Researcher: How does a binder grip a largely helical surface where greasy side chains, a tryptophan among them, lie between acidic residues? The target is a DUF2007 domain-containing protein from Alphaproteobacteria: MVELVSTDDPVLLSWLMAQLADAEIGAVVFDSHTTALLPGTLGLIQSRVMVGDDDLDAARRILAQAGATP

The starting design is a 75-residue minibinder: SRERKVRRVRRIFARIIRRAPGSRRALENAADNIAAYLRAGRPDEARRYVERFFRYEPSAREFKDELIRVIEEDN

Predicted structure:
């Protein structure tokens, strides 16, 4: 399995896991702790979204939809 | 009331799902999370959820302002 994205945003995580499930892409989430170094940063816990190697290209297209807003 | 707001939010999401059926699961999850904040008396958290969600789900962005208006009403 390979990492698709690491994020501390629960809204993105919820959106992404729902989209991957609808596309029938198996995904596993691993949590990791990261100490924030900047004021106002709340990323103490990062979630790593892992997908199968063969699904990475499709999963990247889905993730790109989150960033493709005009 | 809080339940009135929850019902209005769910109706708006039903309209969004009709227009973006490929995102149904993501939209249902968002409606559930927003409803939970509204039932908890946390409309500021519900509004922030809406604003962040529509950065990731742009196909229905025109509904964002309608959702925020419902969340911010004084009843």
């Amino acid at each position: 399995m390979v990492e698709l994205v690491s994020t501390d945003d629960p809204v993105l995580l919820s959106w992404l896991m729902a989209q991957l499930a609808d596309a029938e892409i198996g995904a596993v989430v691993f949590d990791s702790h990261t100490t924030a170094l900047l004021p106002g940063t709340l990323g103490l816990i990062q979630s790593r979204v892992m997908v199968g190697d063969d699904d990475l290209d499709a999963a990247r297209r889905i993730l790109a939809q989150a960033g493709a807003t005009p | 009331s809080r339940e009135r707001k929850v019902r209005r939010v769910r109706r708006i999401f039903a309209r969004i799902i009709r227009r973006a059926p490929g995102s149904r699961r993501a939209l249902e999850n968002a409606a559930d999370n927003i409803a939970a904040y509204l039932r908890a008396g946390r409309p500021d958290e519900a509004r922030r959820y809406v604003e962040r969600f529509f950065r990731y789900e742009p196909s229905a962005r025109e509904f964002k302002d309608e959702l925020i208006r419902v969340i911010e009403e004084d009843n």

Modeller: It has to cover nonpolar groups while leaving charged ones with partners or water. Every structure and outcome here is a computational prediction, not an assay result.

Researcher: Is Y to D at position 56, in the binder's third helix, beneficial?

Modeller: No, it is predicted to be detrimental. Binder Y56 hydrogen-bonds to target D9 and nestles against V11, L12, W15 and A66. The candidate has no reliable placement, plausibly because aspartate removes the ring and brings negative charge near D9. The starting design remains the incumbent, our best so far.

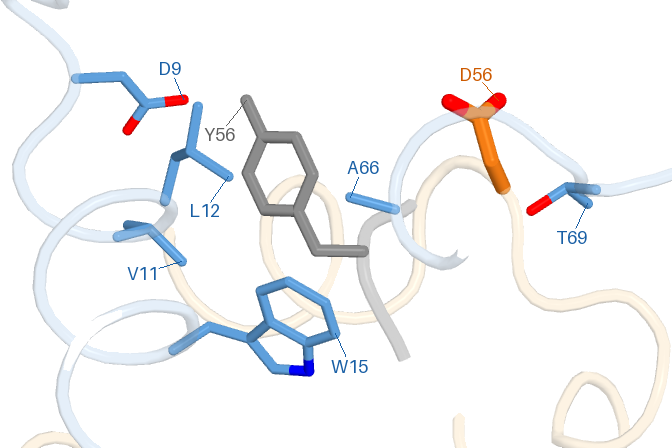
Y to D at position 56, overlaid on the earlier pose, with the old side chain gray, the new orange, and target residues including D9 and W15 blue. The close-ups each come from a single predicted structure, whose polar contacts are dashed; the text goes by what most predictions agree on, which may be fewer bonds.

Researcher: Are R to Q at position 25 and R to N at position 52 together bad news?

Modeller: Yes, predicted binding worsens. Binder R25, in the second helix, forms a salt bridge with target D22, and binder R52, in the third, forms one with target D9. Neutral amides cannot replace those charges, which may explain the uncertain docking, though neither mutation is isolated.

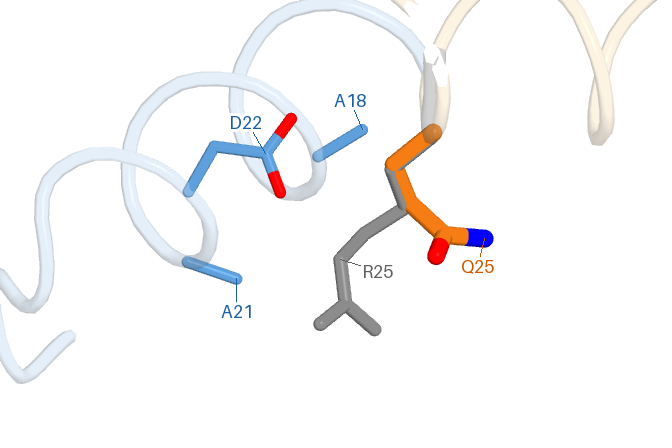
R to Q at position 25, overlaid on the earlier pose beside target A18, A21 and D22.

Researcher: Should I worry about F to P at position 53 with R to Q at position 55?

Modeller: Yes, binding is expected to weaken. Binder F53 rests on target V11, while binder R55 only grazes target A66. The candidate finds no convincing pose. Proline may disturb the third helix, but its share is unknown.

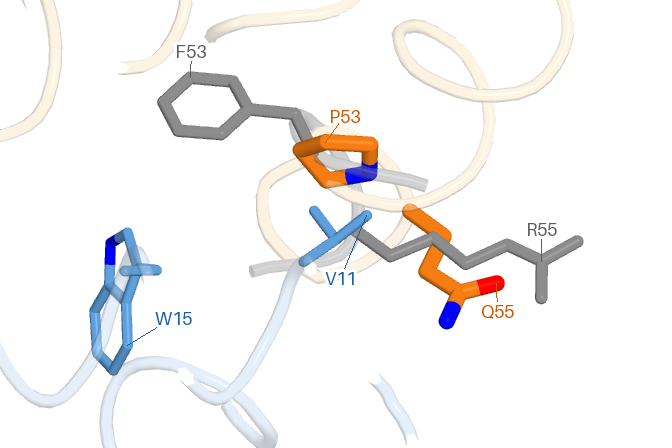
F to P at position 53 and R to Q at position 55, overlaid on the earlier pose near target V11 and W15.

Researcher: Is F to M at position 53 a gain or a loss?

Modeller: A wash, by prediction. Methionine only brushes target V11. Binder E57 loses its hydrogen bond to target Q19, but new packing elsewhere, on target W15 and D22, may compensate. The incumbent keeps F53.

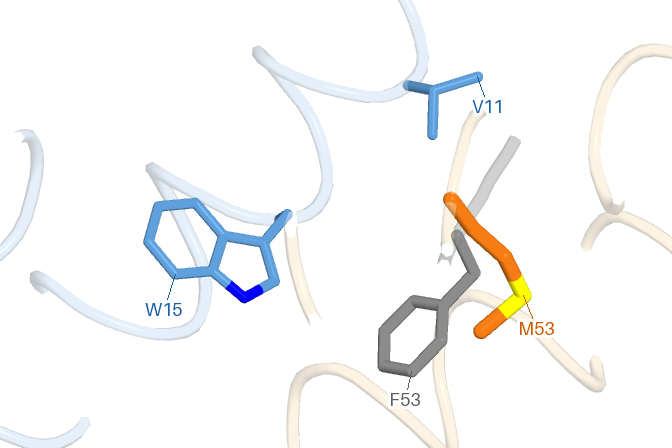
F to M at position 53, with target V11 and W15.

Researcher: Can P to K at position 58, in the fourth helix, be considered beneficial?

Modeller: Yes, predicted binding improves, making this the incumbent. Proline skims target Q65 and T69, and lysine skims Q65, A66 and A68. Binder Y56 loses a backbone hydrogen bond with target W15, so the contacts don't explain the gain.

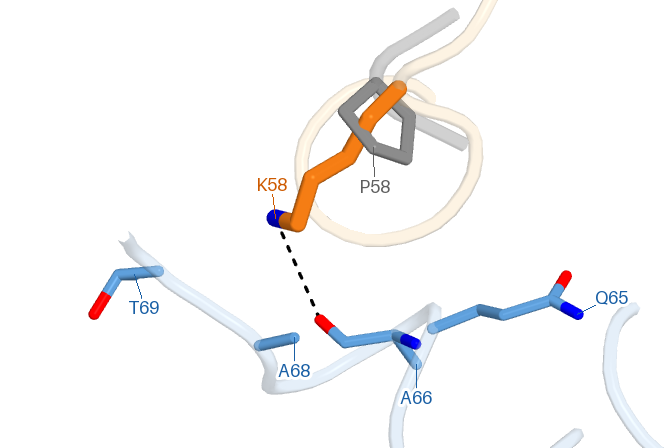
P to K at position 58, with target Q65, A66, A68 and T69.

Researcher: Is E to Q at position 57 with K to P at position 58 bad news?

Modeller: Yes, modelled binding is far worse. Binder loop residue E57 hydrogen-bonds to target W15 and Q19, whereas the candidate cannot be placed reliably. The carboxylate may matter, but the previous gain is also undone.

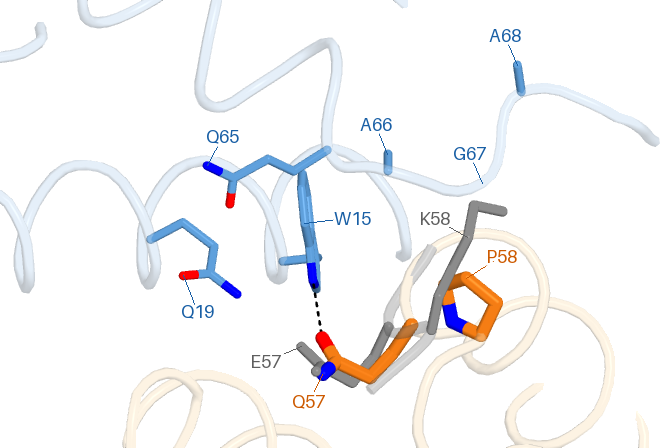
E to Q at position 57 and K to P at position 58, with target residues including W15, Q19 and Q65.

Researcher: Might N to F at position 29 with K to S at position 58 wreck binding?

Modeller: Yes, it is predicted to fall sharply. Binder N29, in the second helix, lightly touches target S14 and A18. The new pose is uncertain, and crowding by phenylalanine or losing lysine could be responsible.

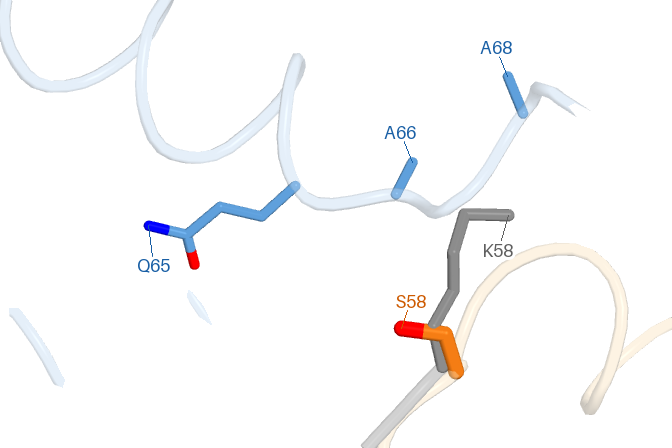
K to S at position 58, with target Q65, A66 and A68.

Researcher: Gain or loss for A to L at position 26, also in the second helix?

Modeller: A large predicted loss. Binder A26 just reaches target W15, A18 and Q19. With leucine no dependable pose emerges, suggesting too little room for a bigger side chain.

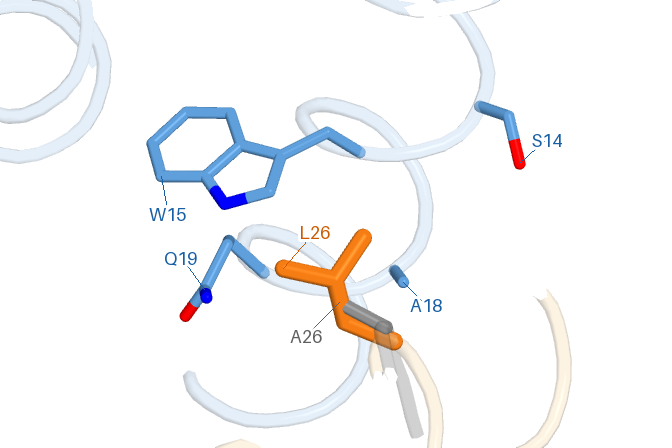
A to L at position 26, overlaid on the earlier pose near target S14, W15, A18 and Q19.

Researcher: Does Y to W at position 56 benefit engagement?

Modeller: No, it is computed to be very detrimental, with docking unresolved. Tryptophan stays aromatic, but it lacks tyrosine's hydroxyl for target D9 and may fit poorly among V11, L12 and W15.

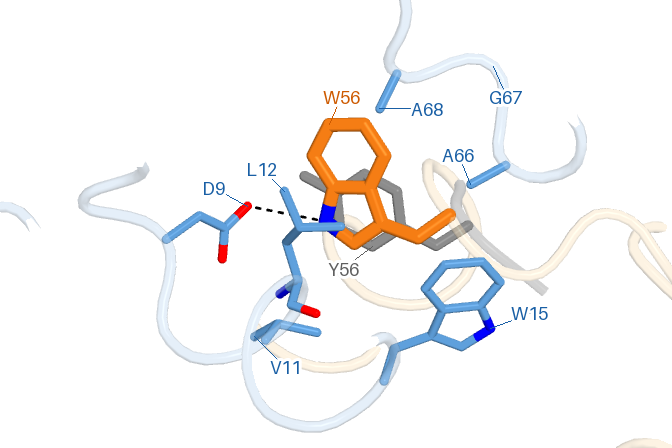
Y to W at position 56, with target residues including D9, V11, L12 and W15.

Researcher: Is Y to W at position 49, in the third helix, bad news?

Modeller: No, it's good news for predicted binding, and W49 joins the incumbent. The larger ring keeps tyrosine's contact with target V11 and extends to S14. That coverage apparently outweighs the hydrogen bonds lost between target Q19 and binder S23 and E57.

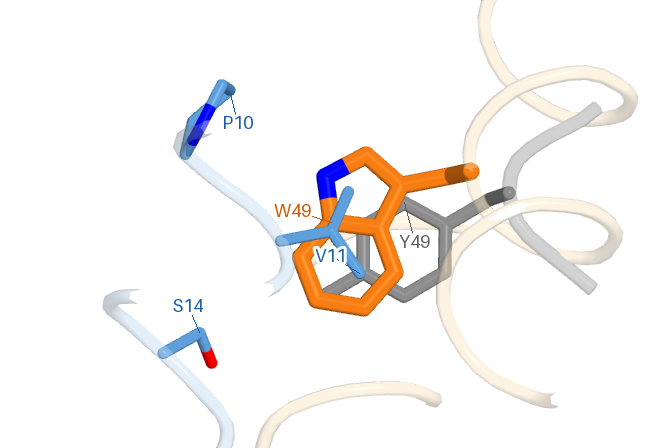
Y to W at position 49, with target P10, V11 and S14.

Researcher: Should W to Y at position 49 with Y to K at position 56 concern me?

Modeller: Yes, expected binding is much poorer, with no trustworthy pose. The candidate gives up the ring that reaches target S14, and flexible lysine probably cannot reproduce tyrosine's packing, even if its charge suits target D9.

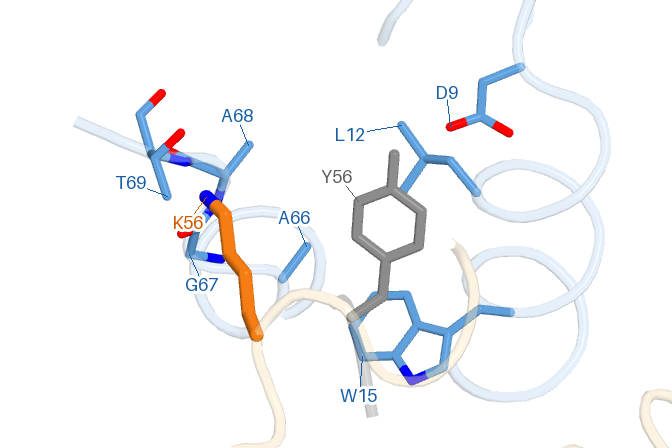
Y to K at position 56, overlaid on the earlier pose near target residues including D9, L12 and W15.

Researcher: Is E to D at position 57 a gain or a loss?

Modeller: A loss, as modelled. Aspartate keeps the charge and the hydrogen bond to target W15, and even adds packing there. The contacts leave the decline unexplained.

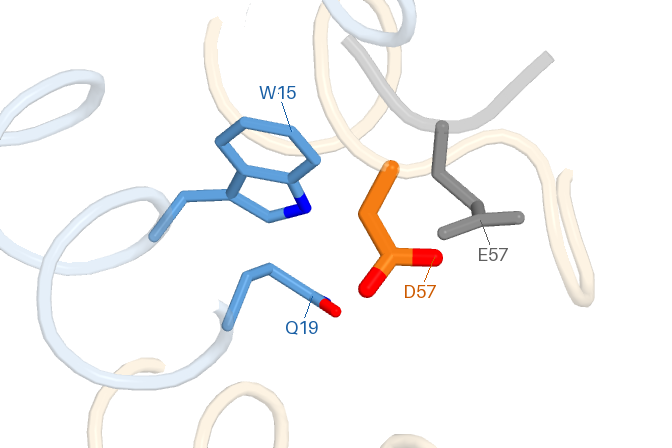
E to D at position 57, with target W15 and Q19.

Researcher: Is Y to M at position 56 with E to L at position 57 beneficial?

Modeller: No, it is predicted to be strongly detrimental. Both replacements are greasy, but they lack the groups that hydrogen-bond to target D9 and W15. Placement becomes doubtful, suggesting that hydrophobicity alone is insufficient here.

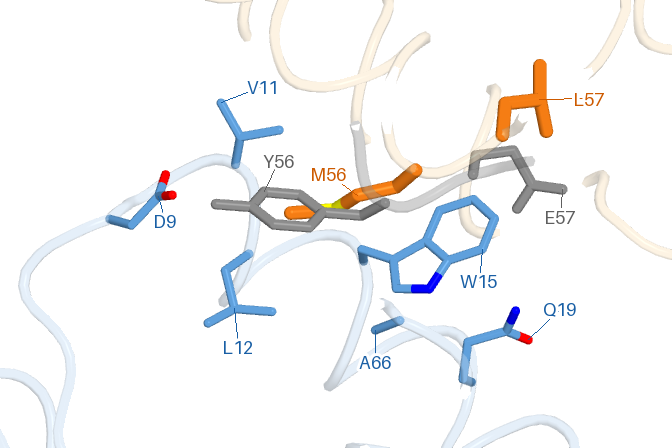
Y to M at position 56 and E to L at position 57, with target residues including D9, W15 and Q19.

Researcher: Is E to R at position 28 bad news?

Modeller: Neither good nor bad, by prediction. Neither residue at this second-helix position holds a steady target contact, which probably makes the charge reversal tolerable. E28 stays.

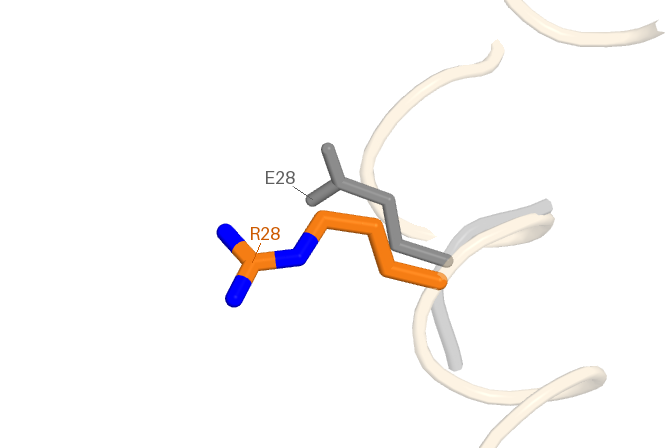
E to R at position 28, with no target residue close enough to draw.

Researcher: Should I worry about R to F at position 25 with Y to A at position 56?

Modeller: Yes, computed binding drops steeply, and the pose is unreliable. Phenylalanine cannot form the salt bridge to target D22, and alanine removes the ring lying against target V11, L12 and W15. Both may contribute.

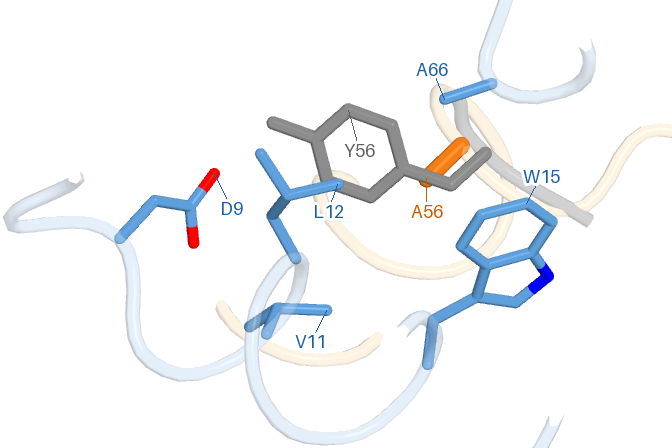
Y to A at position 56, overlaid on the earlier pose with target D9, V11, L12, W15 and A66.

Researcher: Gain or loss for R to E at position 25 with R to L at position 55?

Modeller: A predicted loss. Binder E25 still touches target A18, but faces D22 with a like charge instead of a salt bridge. Position 55 grazes target A66 either way. Repulsion is the likelier cause, though not isolated, and new contacts with target W15 and Q19 don't rescue the candidate.

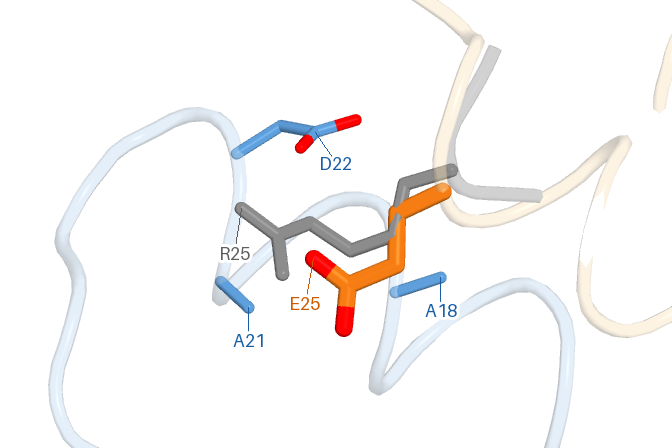
R to E at position 25, with target A18, A21 and D22.

Researcher: Can G to S at position 22 with F to P at position 54 be regarded as beneficial?

Modeller: Yes, modelled binding improves, and both enter the incumbent. Binder loop position 22 only brushes target D22 before and after, while position 54, in the third helix, has no lasting contact. However, binder F53 now packs against target W15, and binder Y56 regains its backbone hydrogen bond there. A small backbone adjustment could explain this, but neither mutation can take sole credit.

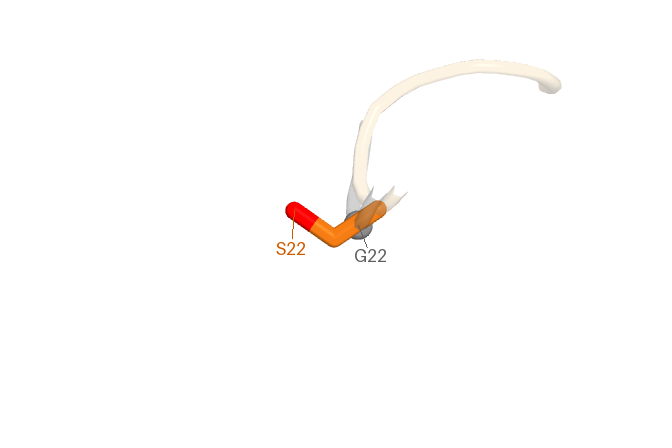
G to S at position 22, with no target residue near enough to show.

Researcher: Is K to A at position 5 with R to L at position 48 bad news?

Modeller: No, the prediction is about level. These positions, in the first and third helices, don't consistently reach the target. Binder W49 and R61 gain contacts with target P10 and P70 respectively, without evident benefit, so the incumbent stands.

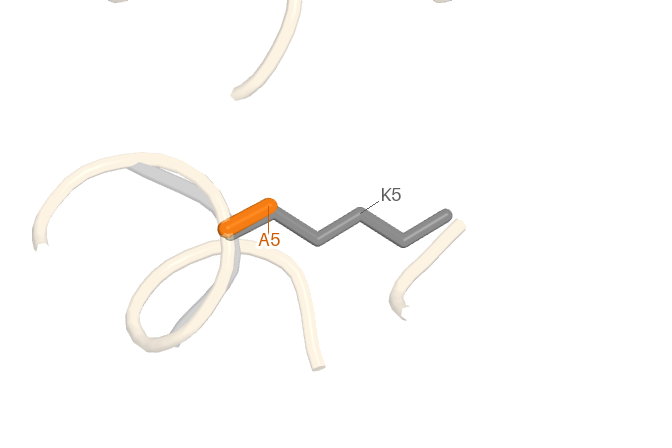
K to A at position 5, with no target residue within drawing range.

Researcher: Might R to L at position 48 alone wreck binding?

Modeller: No, it seems to leave predicted binding alone. Leucine, like arginine, has no steady target partner, and it isn't carried forward.

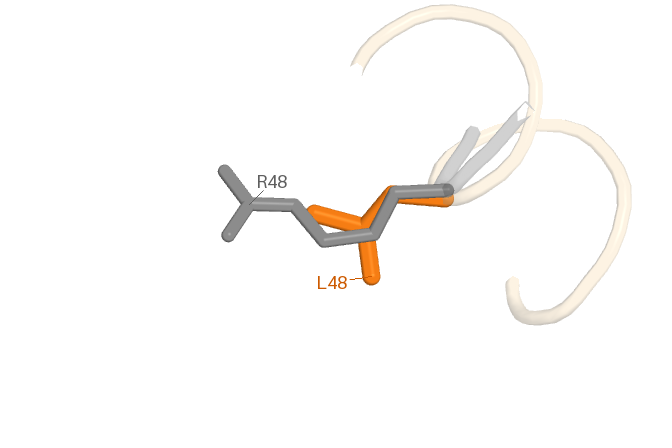
R to L at position 48, with no target residue close enough to draw.

Researcher: Which design is best overall?

Modeller: The incumbent carrying S22, W49, P54 and K58, which is predicted to bind far better than the start, with a confidently modelled interface: SRERKVRRVRRIFARIIRRAPSSRRALENAADNIAAYLRAGRPDEARRWVERFPRYEKSAREFKDELIRVIEEDN

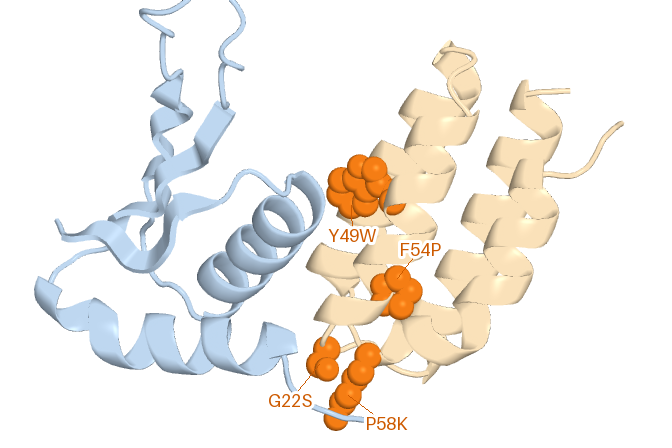
The final complex, with the target pale blue, the binder pale orange, and side chains that differ from the start as orange spheres.

Researcher: What does this target want from a binder?

Modeller: The predictions favor tyrosine at binder position 56, combining a hydrogen bond to target D9 with packing on V11, L12, W15 and A66. Around it, binder W49 and F53 cover nonpolar surface, though methionine is tolerated at 53. Binder R25 and R52 pair with target D22 and D9, and binder E57 hydrogen-bonds to target W15. Lysine at 58 and the pairing of S22 with P54 are also favored, for less clear reasons.

They disfavor replacing binder Y56, even with tryptophan, shortening E57, or putting leucine's bulk at 26. Combined mutations also caution against removing the salt-bridging arginines or facing target D22 with an acid. Proline seems to depend on position: it appears in a poorer candidate at 53, which contacts the target, and in a better one at 54, which does not.